# A nanobody against an XRE family transcriptional regulator

The surface that the nanobody covered on its target, an XRE family transcriptional regulator, was mostly helical, with hydrophobic side chains lying among charged ones. All structures and outcomes here were computed, so every statement about binding is a prediction from a modeled interface.

Target sequence: MDSASELRERVKTMRRSAMAAALRNINLHVFKSKASAKQLSEYVADRLEVEPIEVRLWLIGEGVPESHVAGLLAVLNENSVWARHQLLPSERLAKAYEEDLYA

Starting nanobody: QVQLQESGGGLVQAGGSLRLSCAASRSLDDALAENWYRQPPGMQRELVATILANGAEKYADSVKGRFTISRDRARNTVYLQMNSLKPEDTGVYYCNALDIDDADLEWEAYWGQGTQVTVSS

Backbone model:
């Protein structure tokens, strides 16, 4: 796998982790950290007008699709302060993670 | 805990076919993905095929058009139909299933023990 492909895979991993963090944030503020993955997916899916299974698939795929970022930010920002780059980290951020080995 | 068991491996001549099965001890209705991996001799394990809970199928380029993943929910079994086999397809084939851990919302995998496929020239 070449360097560009490795970077793209890291971006996907970071986006998956960002999606998990977003759902943990919603769980904390809306459900007192007591909701299951299914309950969280239903809550988000209802507000984004997608099927709950799609929200759960984002957790094993590439995180939130760009078409749904604004909607998910609106849900998160009812109780938090989130920006787009926290859900869709860039290749530059993924590259900085790799370069931590120099620090 | 879900246990996965692969079967259907064996020795086959190039050009032949095999059908692998991955039977689950319990329902996988909540699994988000079911995958087949293979480990060629002396190499790292590699993804071969995926079936997602929404029905989408994905394949490695090296097997597209020759391998087909399918799922029988009533039997809790995932299959890999392997046609036009090549010596390069030799390896240990593993199935897994992915789900989400409710505690941390991270995915986790449940793995089978593997079944050997050997394709002779």
């Amino acid at each position: 796998m070449d360097s560009a492909s490795e970077l793209r895979e890291r971006v996907k991993t970071m986006r998956r982790s960002a999606m998990a963090a977003a759902l943990r944030n919603i769980n904390l503020h809306v459900f007192k950290s007591k909701a299951s993955a299914k309950q969280l997916s239903e809550y988000v899916a209802d507000r984004l007008e997608v099927e709950p299974i799609e929200v759960r698939l984002w957790l094993i795929g590439e995180g939130v699709p760009e078409s749904h970022v604004a909607g998910l930010l609106a849900v998160l920002n009812e109780n938090s302060v989130w920006a787009r780059h926290q859900l869709l980290p860039s290749e530059r951020l993924a590259k900085a993670y790799e370069e931590d080995l120099y620090a | 805990q879900v246990q996965l068991q692969e079967s259907g491996g064996g020795l086959v001549q190039a050009g032949g076919s095999l059908r692998l099965s991955c039977a689950a001890s319990r329902s996988l209705d909540d699994a988000l993905a079911e995958n087949w991996y293979r480990q060629p001799p002396g190499m790292q394990r590699e993804l071969v095929a995926t079936i997602l809970a929404n029905g989408a199928e994905k394949y490695a380029d090296s097997v597209k058009g020759r391998f087909t993943i399918s799922r029988d929910r009533a039997r809790n079994t995932v299959y890999l139909q392997m046609n036009s086999l090549k010596p390069e397809d030799t390896g240990v084939y593993y199935c897994n299933a992915l789900d989400i851990d409710d505690a941390d919302l991270e995915w986790e995998a449940y793995w089978g023990q593997g079944t050997q496929v050997t394709v002779s020239s």

Residues are numbered sequentially along each chain, without an antibody numbering scheme. The binder's CDR1 and CDR2 loops lay against the target helix running from Ile53 to Ile60. CDR3 reached the end of that helix and extended over target Leu23, Arg24, Ser36, Ala37 and Leu40.

Each mutant was made from the best design so far, called the parent sequence, and compared with it. All edits refer to the binder.

## CDR3 and CDR2 on the target helices

The CDR3 pair p.Leu105Val/p.Glu106Ile was predicted to be severely damaging. In the parent sequence, Leu105 packed against target Leu23, Arg24, Ala37 and Leu40, while Glu106 formed a salt bridge with Arg24. The mutant could not be placed confidently on the target. It had both a shorter hydrophobic side chain and one less charge, and the effects of the two could not be separated.

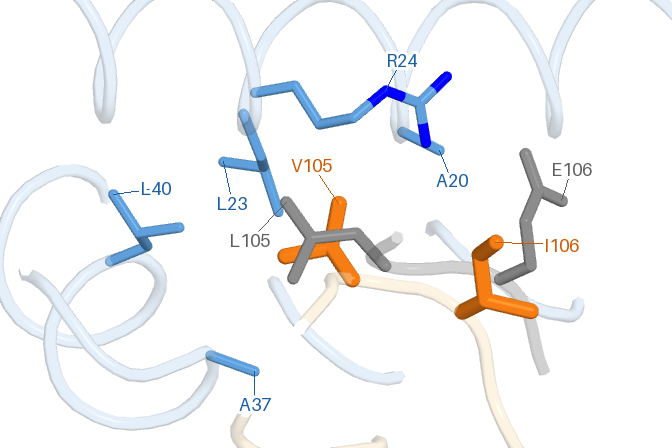
Close-up of p.Leu105Val/p.Glu106Ile with target Leu23, Arg24, Ala37 and Leu40, showing old side chains in gray, new ones in orange and target residues in blue. Only one of the repeated predictions is pictured each time, with dashes for its possible hydrogen bonds; the description keeps to bonds found in a majority of the models.

In CDR2, p.Ala53Thr was disfavored by the calculation. Threonine rested on the target's Ile53, as alanine had. The contacts did not explain the loss, although a branched, partly polar side chain may suit that hydrophobic neighbor less well than a methyl group.

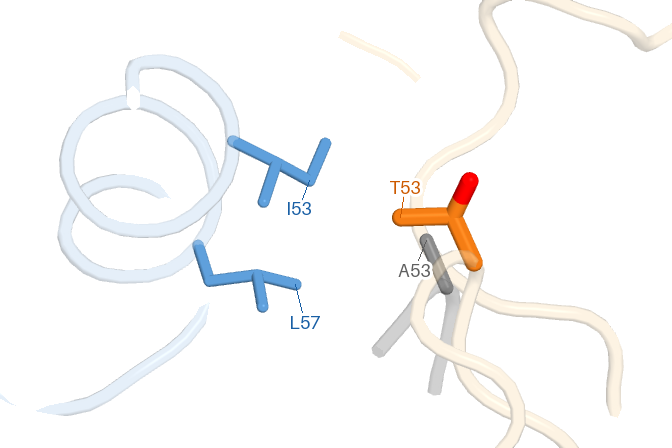
The p.Ala53Thr edit beside target Ile53 and Leu57.

The predicted effect of p.Asp102Phe, in CDR3, was strongly negative. Asp102 had lain against Ser36, a target loop residue, and hydrogen-bonded to the backbone of target Ala37. With phenylalanine, no reliable binding arrangement emerged. Its ring cannot replace a carboxylate as a hydrogen-bond acceptor and may also have been too bulky.

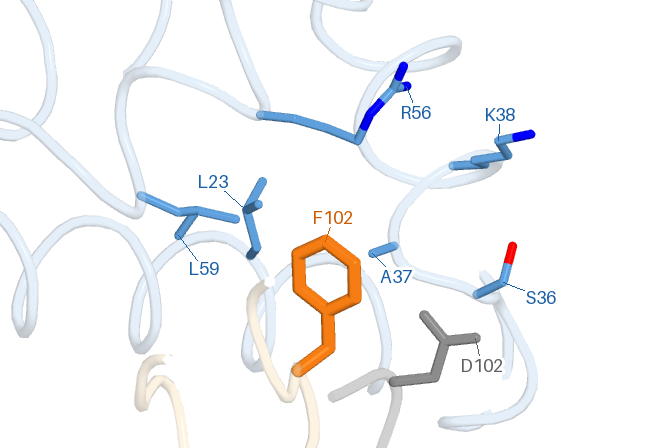
The p.Asp102Phe mutant laid onto the parent's pose, near target Ser36, Ala37 and Lys38.

Nearby, p.Ile100Lys was computed to be highly unfavorable. Ile100 had packed against target Ala37 and Leu59, and the mutant's position on the target became uncertain. Burying a charge among nonpolar groups is costly, and the positive charge of target Arg56 may have added repulsion.

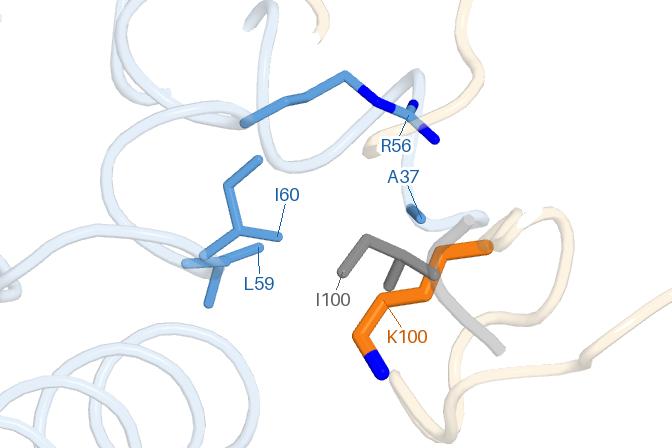
The p.Ile100Lys edit with target Ala37, Arg56, Leu59 and Ile60.

The CDR2 pair p.Ala53Asp/p.Asn54Ser was predicted to impair binding greatly. Binder Ala53 had touched target Ile53, while binder Asn54 hydrogen-bonded to target Glu54 and lay against Leu57. The mutant had no dependable pose. Aspartate may have been unwelcome near a hydrophobic residue and an acid, or serine too short to keep the hydrogen bond.

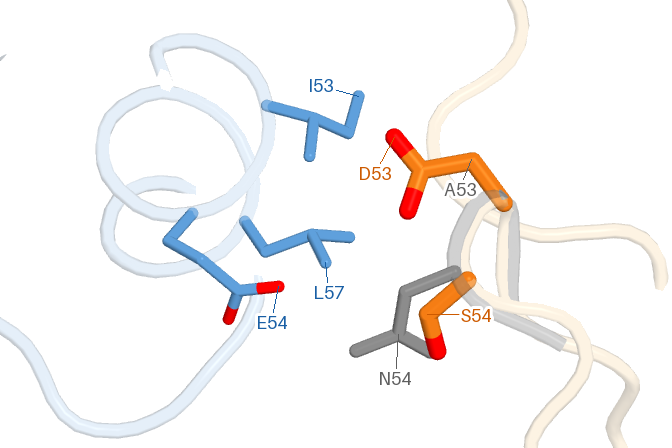
The p.Ala53Asp/p.Asn54Ser mutant superimposed on the parent's pose, beside target Ile53, Glu54 and Leu57.

The calculation also disfavored p.Ala53Ile/p.Ile100Leu, which spanned CDR2 and CDR3. The old residues had met target Ile53 and target Ala37 and Leu59, respectively, whereas the new ones could not be positioned with confidence. Both edits preserved hydrophobicity, suggesting that size or branching mattered at one site or both.

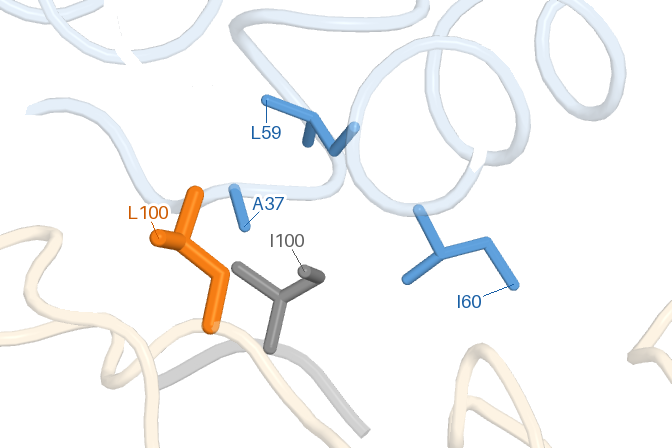
The p.Ile100Leu edit with target Ala37, Leu59 and Ile60.

## The rim and the surface around target Ile60

In CDR1, p.Asp30Phe was predicted to be tolerated, with no clear gain or loss. Asp30 had only grazed target Lys38, and phenylalanine found no lasting partner, as might be expected at the rim. Binder Ile100 exchanged its contact with target Ala37 for one with Ile60. The starting design remained the parent sequence.

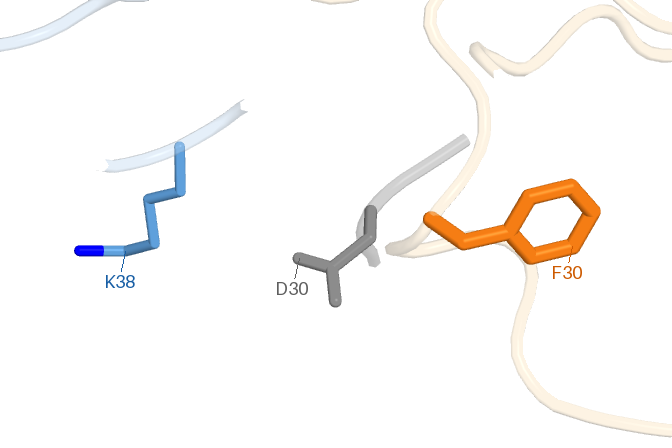
The p.Asp30Phe edit near target Lys38.

The CDR3 edit p.Trp107Val was computed to be favorable. Tryptophan had packed against target Ile60, but valine reached both Leu59 and Ile60. Binder Leu98 also gained contact with target Ile60, and binder Ile100 with target Arg56. Removing the large ring plausibly let the loop settle closer to the helix. This mutant became the parent sequence.

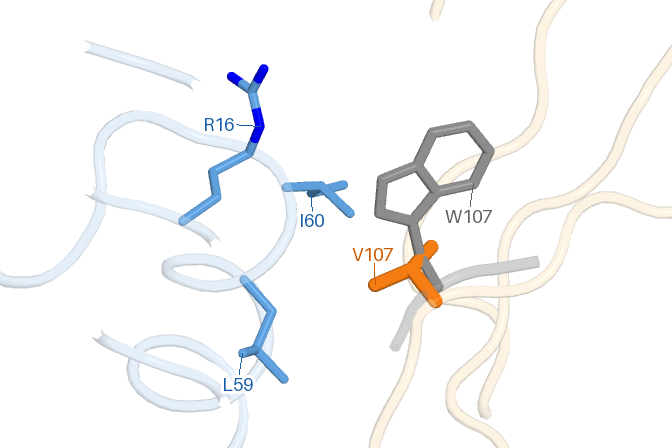
The p.Trp107Val edit with target Arg16, Leu59 and Ile60.

## Around target Arg24 and its hydrophobic neighbors

The predicted effect of p.Asp104Met, in CDR3, was negative. Asp104 only brushed target Arg24 in this parent, whereas Met104 made a backbone hydrogen bond to it. However, the salt bridge from binder Glu106 to Arg24 disappeared, as did the contacts of binder Ile100 with target Arg56 and binder Val107 with target Leu59. Aspartate may therefore have helped hold the loop in shape.

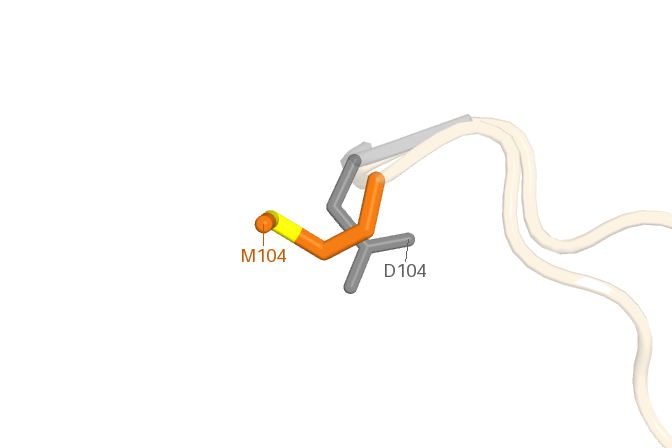
Close-up of p.Asp104Met, with no target residue near enough to be drawn.

Together, p.Leu52Lys/p.Leu105Ile were predicted to improve binding. In CDR2, Leu52 had packed against target Leu57, which lysine scarcely reached. In CDR3, isoleucine kept leucine's contacts with target Leu23, Arg24, Ala37 and Leu40. Isoleucine may have fitted more snugly, or lysine may have complemented nearby target Glu54, but the contacts established neither explanation. Both edits were carried forward.

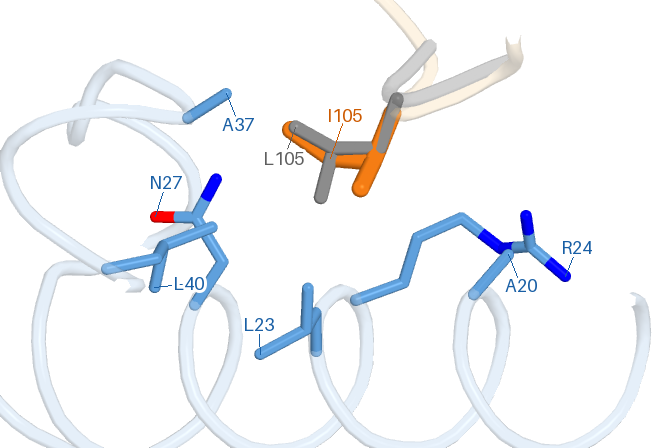
The p.Leu105Ile edit among target Ala20, Leu23, Arg24, Asn27, Ala37 and Leu40.

The combination p.Leu32Ile/p.Ile105Val was strongly disfavored by the calculation. In CDR1, Ile32 retained leucine's contacts with target Arg56 and Ile60. Val105 kept target Leu23 and Arg24 but traded Ala37 and Leu40 for Ala20 and Leu59, suggesting that it was too short to span the original site. Both mutants containing Val105 fared much worse, although each carried another edit that could have been responsible.

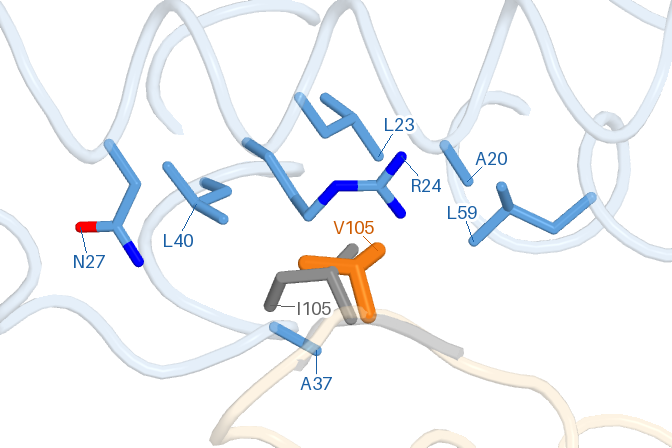
The p.Ile105Val edit with target Ala20, Leu23, Arg24, Ala37, Leu40 and Leu59.

At the adjacent CDR3 position, p.Glu106Pro was predicted to be very damaging. Glutamate had formed the salt bridge with target Arg24, and the proline mutant yielded no trustworthy pose. Besides removing the charge, proline restricts the backbone and lacks an amide hydrogen, so it may have distorted the loop beside Ile105.

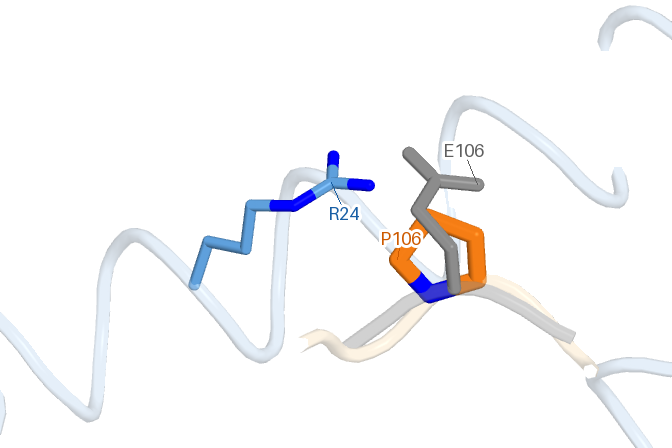
The p.Glu106Pro edit beside target Arg24.

## The base of CDR3

The edit p.Leu98Phe was computed to be unfavorable. Both leucine and phenylalanine packed against target Ile60, so the ring gained no new partner. It may have crowded a surface already shared with binder Leu32 and Val107.

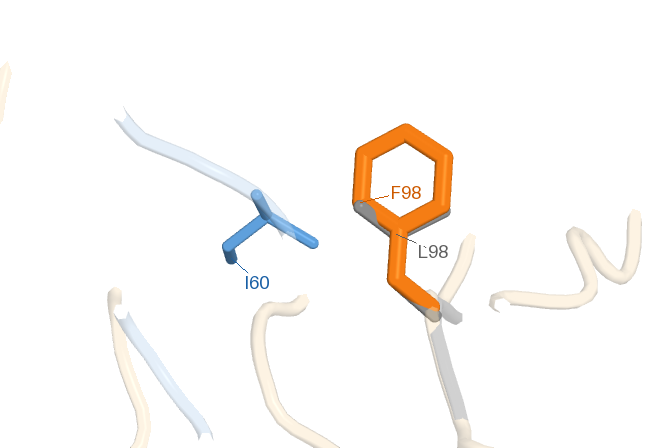
The p.Leu98Phe edit beside target Ile60.

One residue along, p.Asp99Ile was predicted to be advantageous. Neither side chain made steady contact with the target, leaving the gain unexplained by contacts. Isoleucine favors an extended backbone and may have steadied the segment between binder Leu98 and Ile100. The edit joined the parent sequence.

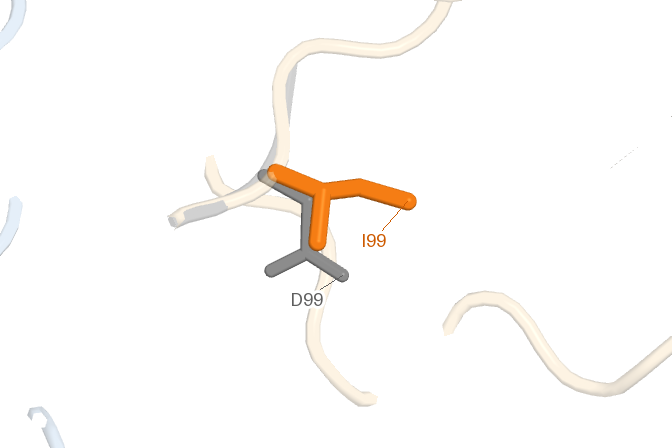
Close-up of p.Asp99Ile, with no target residue within drawing range.

## Contacts with the target's arginines

In CDR1, p.Leu32Arg was predicted to impair binding severely. Leu32 had packed against target Arg56 and Ile60, and the mutant could not be located reliably on the target. An arginine's hydrocarbon stem can serve as a packing surface for leucine, but a second arginine probably brought like charges together beside a hydrophobic patch.

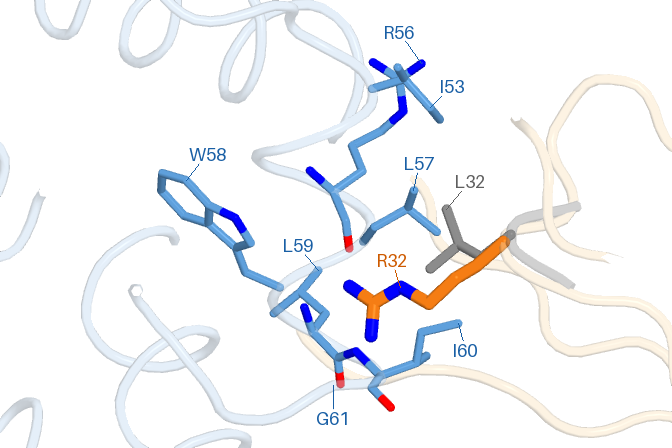
The p.Leu32Arg mutant overlaid on the parent's pose, with target Ile53, Arg56, Leu57 and Ile60.

At the same position, p.Leu32Met had a negative predicted effect. Methionine kept the contacts with target Arg56 and Ile60 and added one with target Ile53. The extra reach did not pay off, perhaps because the flexible chain fitted less closely or was more costly to immobilize than leucine.

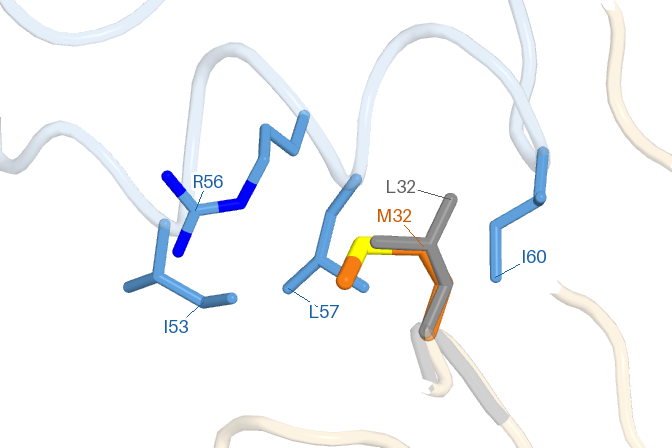
The p.Leu32Met edit with target Ile53, Arg56, Leu57 and Ile60.

In CDR3, p.Glu106Gln was computed to be about neutral. The salt bridge with target Arg24 gave way to a glancing contact, so that ion pair apparently contributed little overall. Set against the proline mutant, this suggested that backbone geometry mattered more here than charge. The parent sequence kept Glu106.

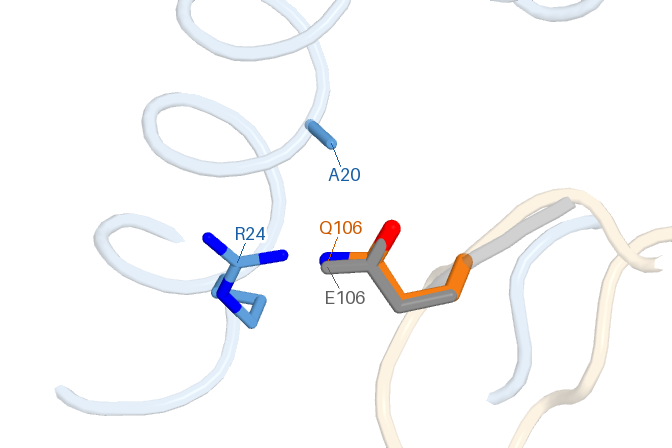
The p.Glu106Gln edit with target Ala20 and Arg24.

## What the target wants from a binder

The best design carried p.Leu52Lys/p.Asp99Ile/p.Leu105Ile/p.Trp107Val. Its interface was modeled with confidence, and it was predicted to bind far better than the starting nanobody.

Final nanobody: QVQLQESGGGLVQAGGSLRLSCAASRSLDDALAENWYRQPPGMQRELVATIKANGAEKYADSVKGRFTISRDRARNTVYLQMNSLKPEDTGVYYCNALIIDDADIEVEAYWGQGTQVTVSS

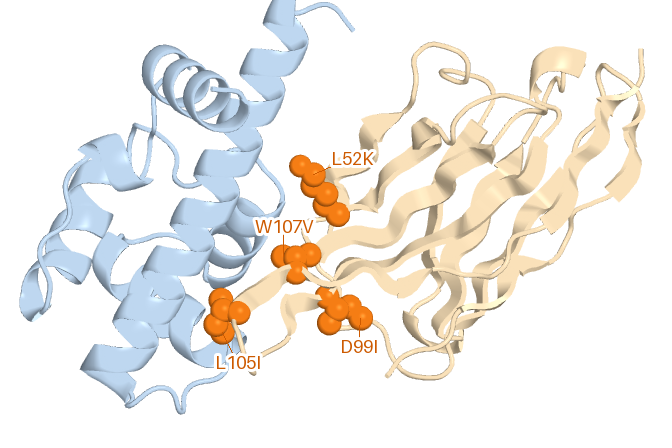
The whole final complex, with the target in pale blue, the binder in pale orange and side chains that differ from the start as orange spheres.

The predictions favored closely fitting aliphatic side chains at the heart of the interface. Binder Leu32, Leu98, Ile100 and Val107 together covered target Arg56, Leu59 and Ile60, while binder Ile105 spanned target Leu23, Arg24, Ala37 and Leu40. Ile105 was favored only in company with Lys52. Away from the target, isoleucine was preferred to aspartate at binder position 99.

Around this core, the predictions favored keeping a small Ala53 against target Ile53, Asp102 as a hydrogen-bond acceptor for the backbone of target Ala37, and Asp104 near target Arg24. Binder Asn54 supplied a hydrogen bond to target Glu54, though it was never tested alone. Binder position 106 accepted glutamate or glutamine, and position 30 tolerated an aromatic ring.

The calculations argued against positive charges at binder positions 32 and 100, methionine at 32 or 104, aromatic rings at 98, 102 and 107, and proline at 106. Valine at 105 remained suspect. Overall, the predictions favored side chains of the right shape over those that were merely larger or more hydrophobic.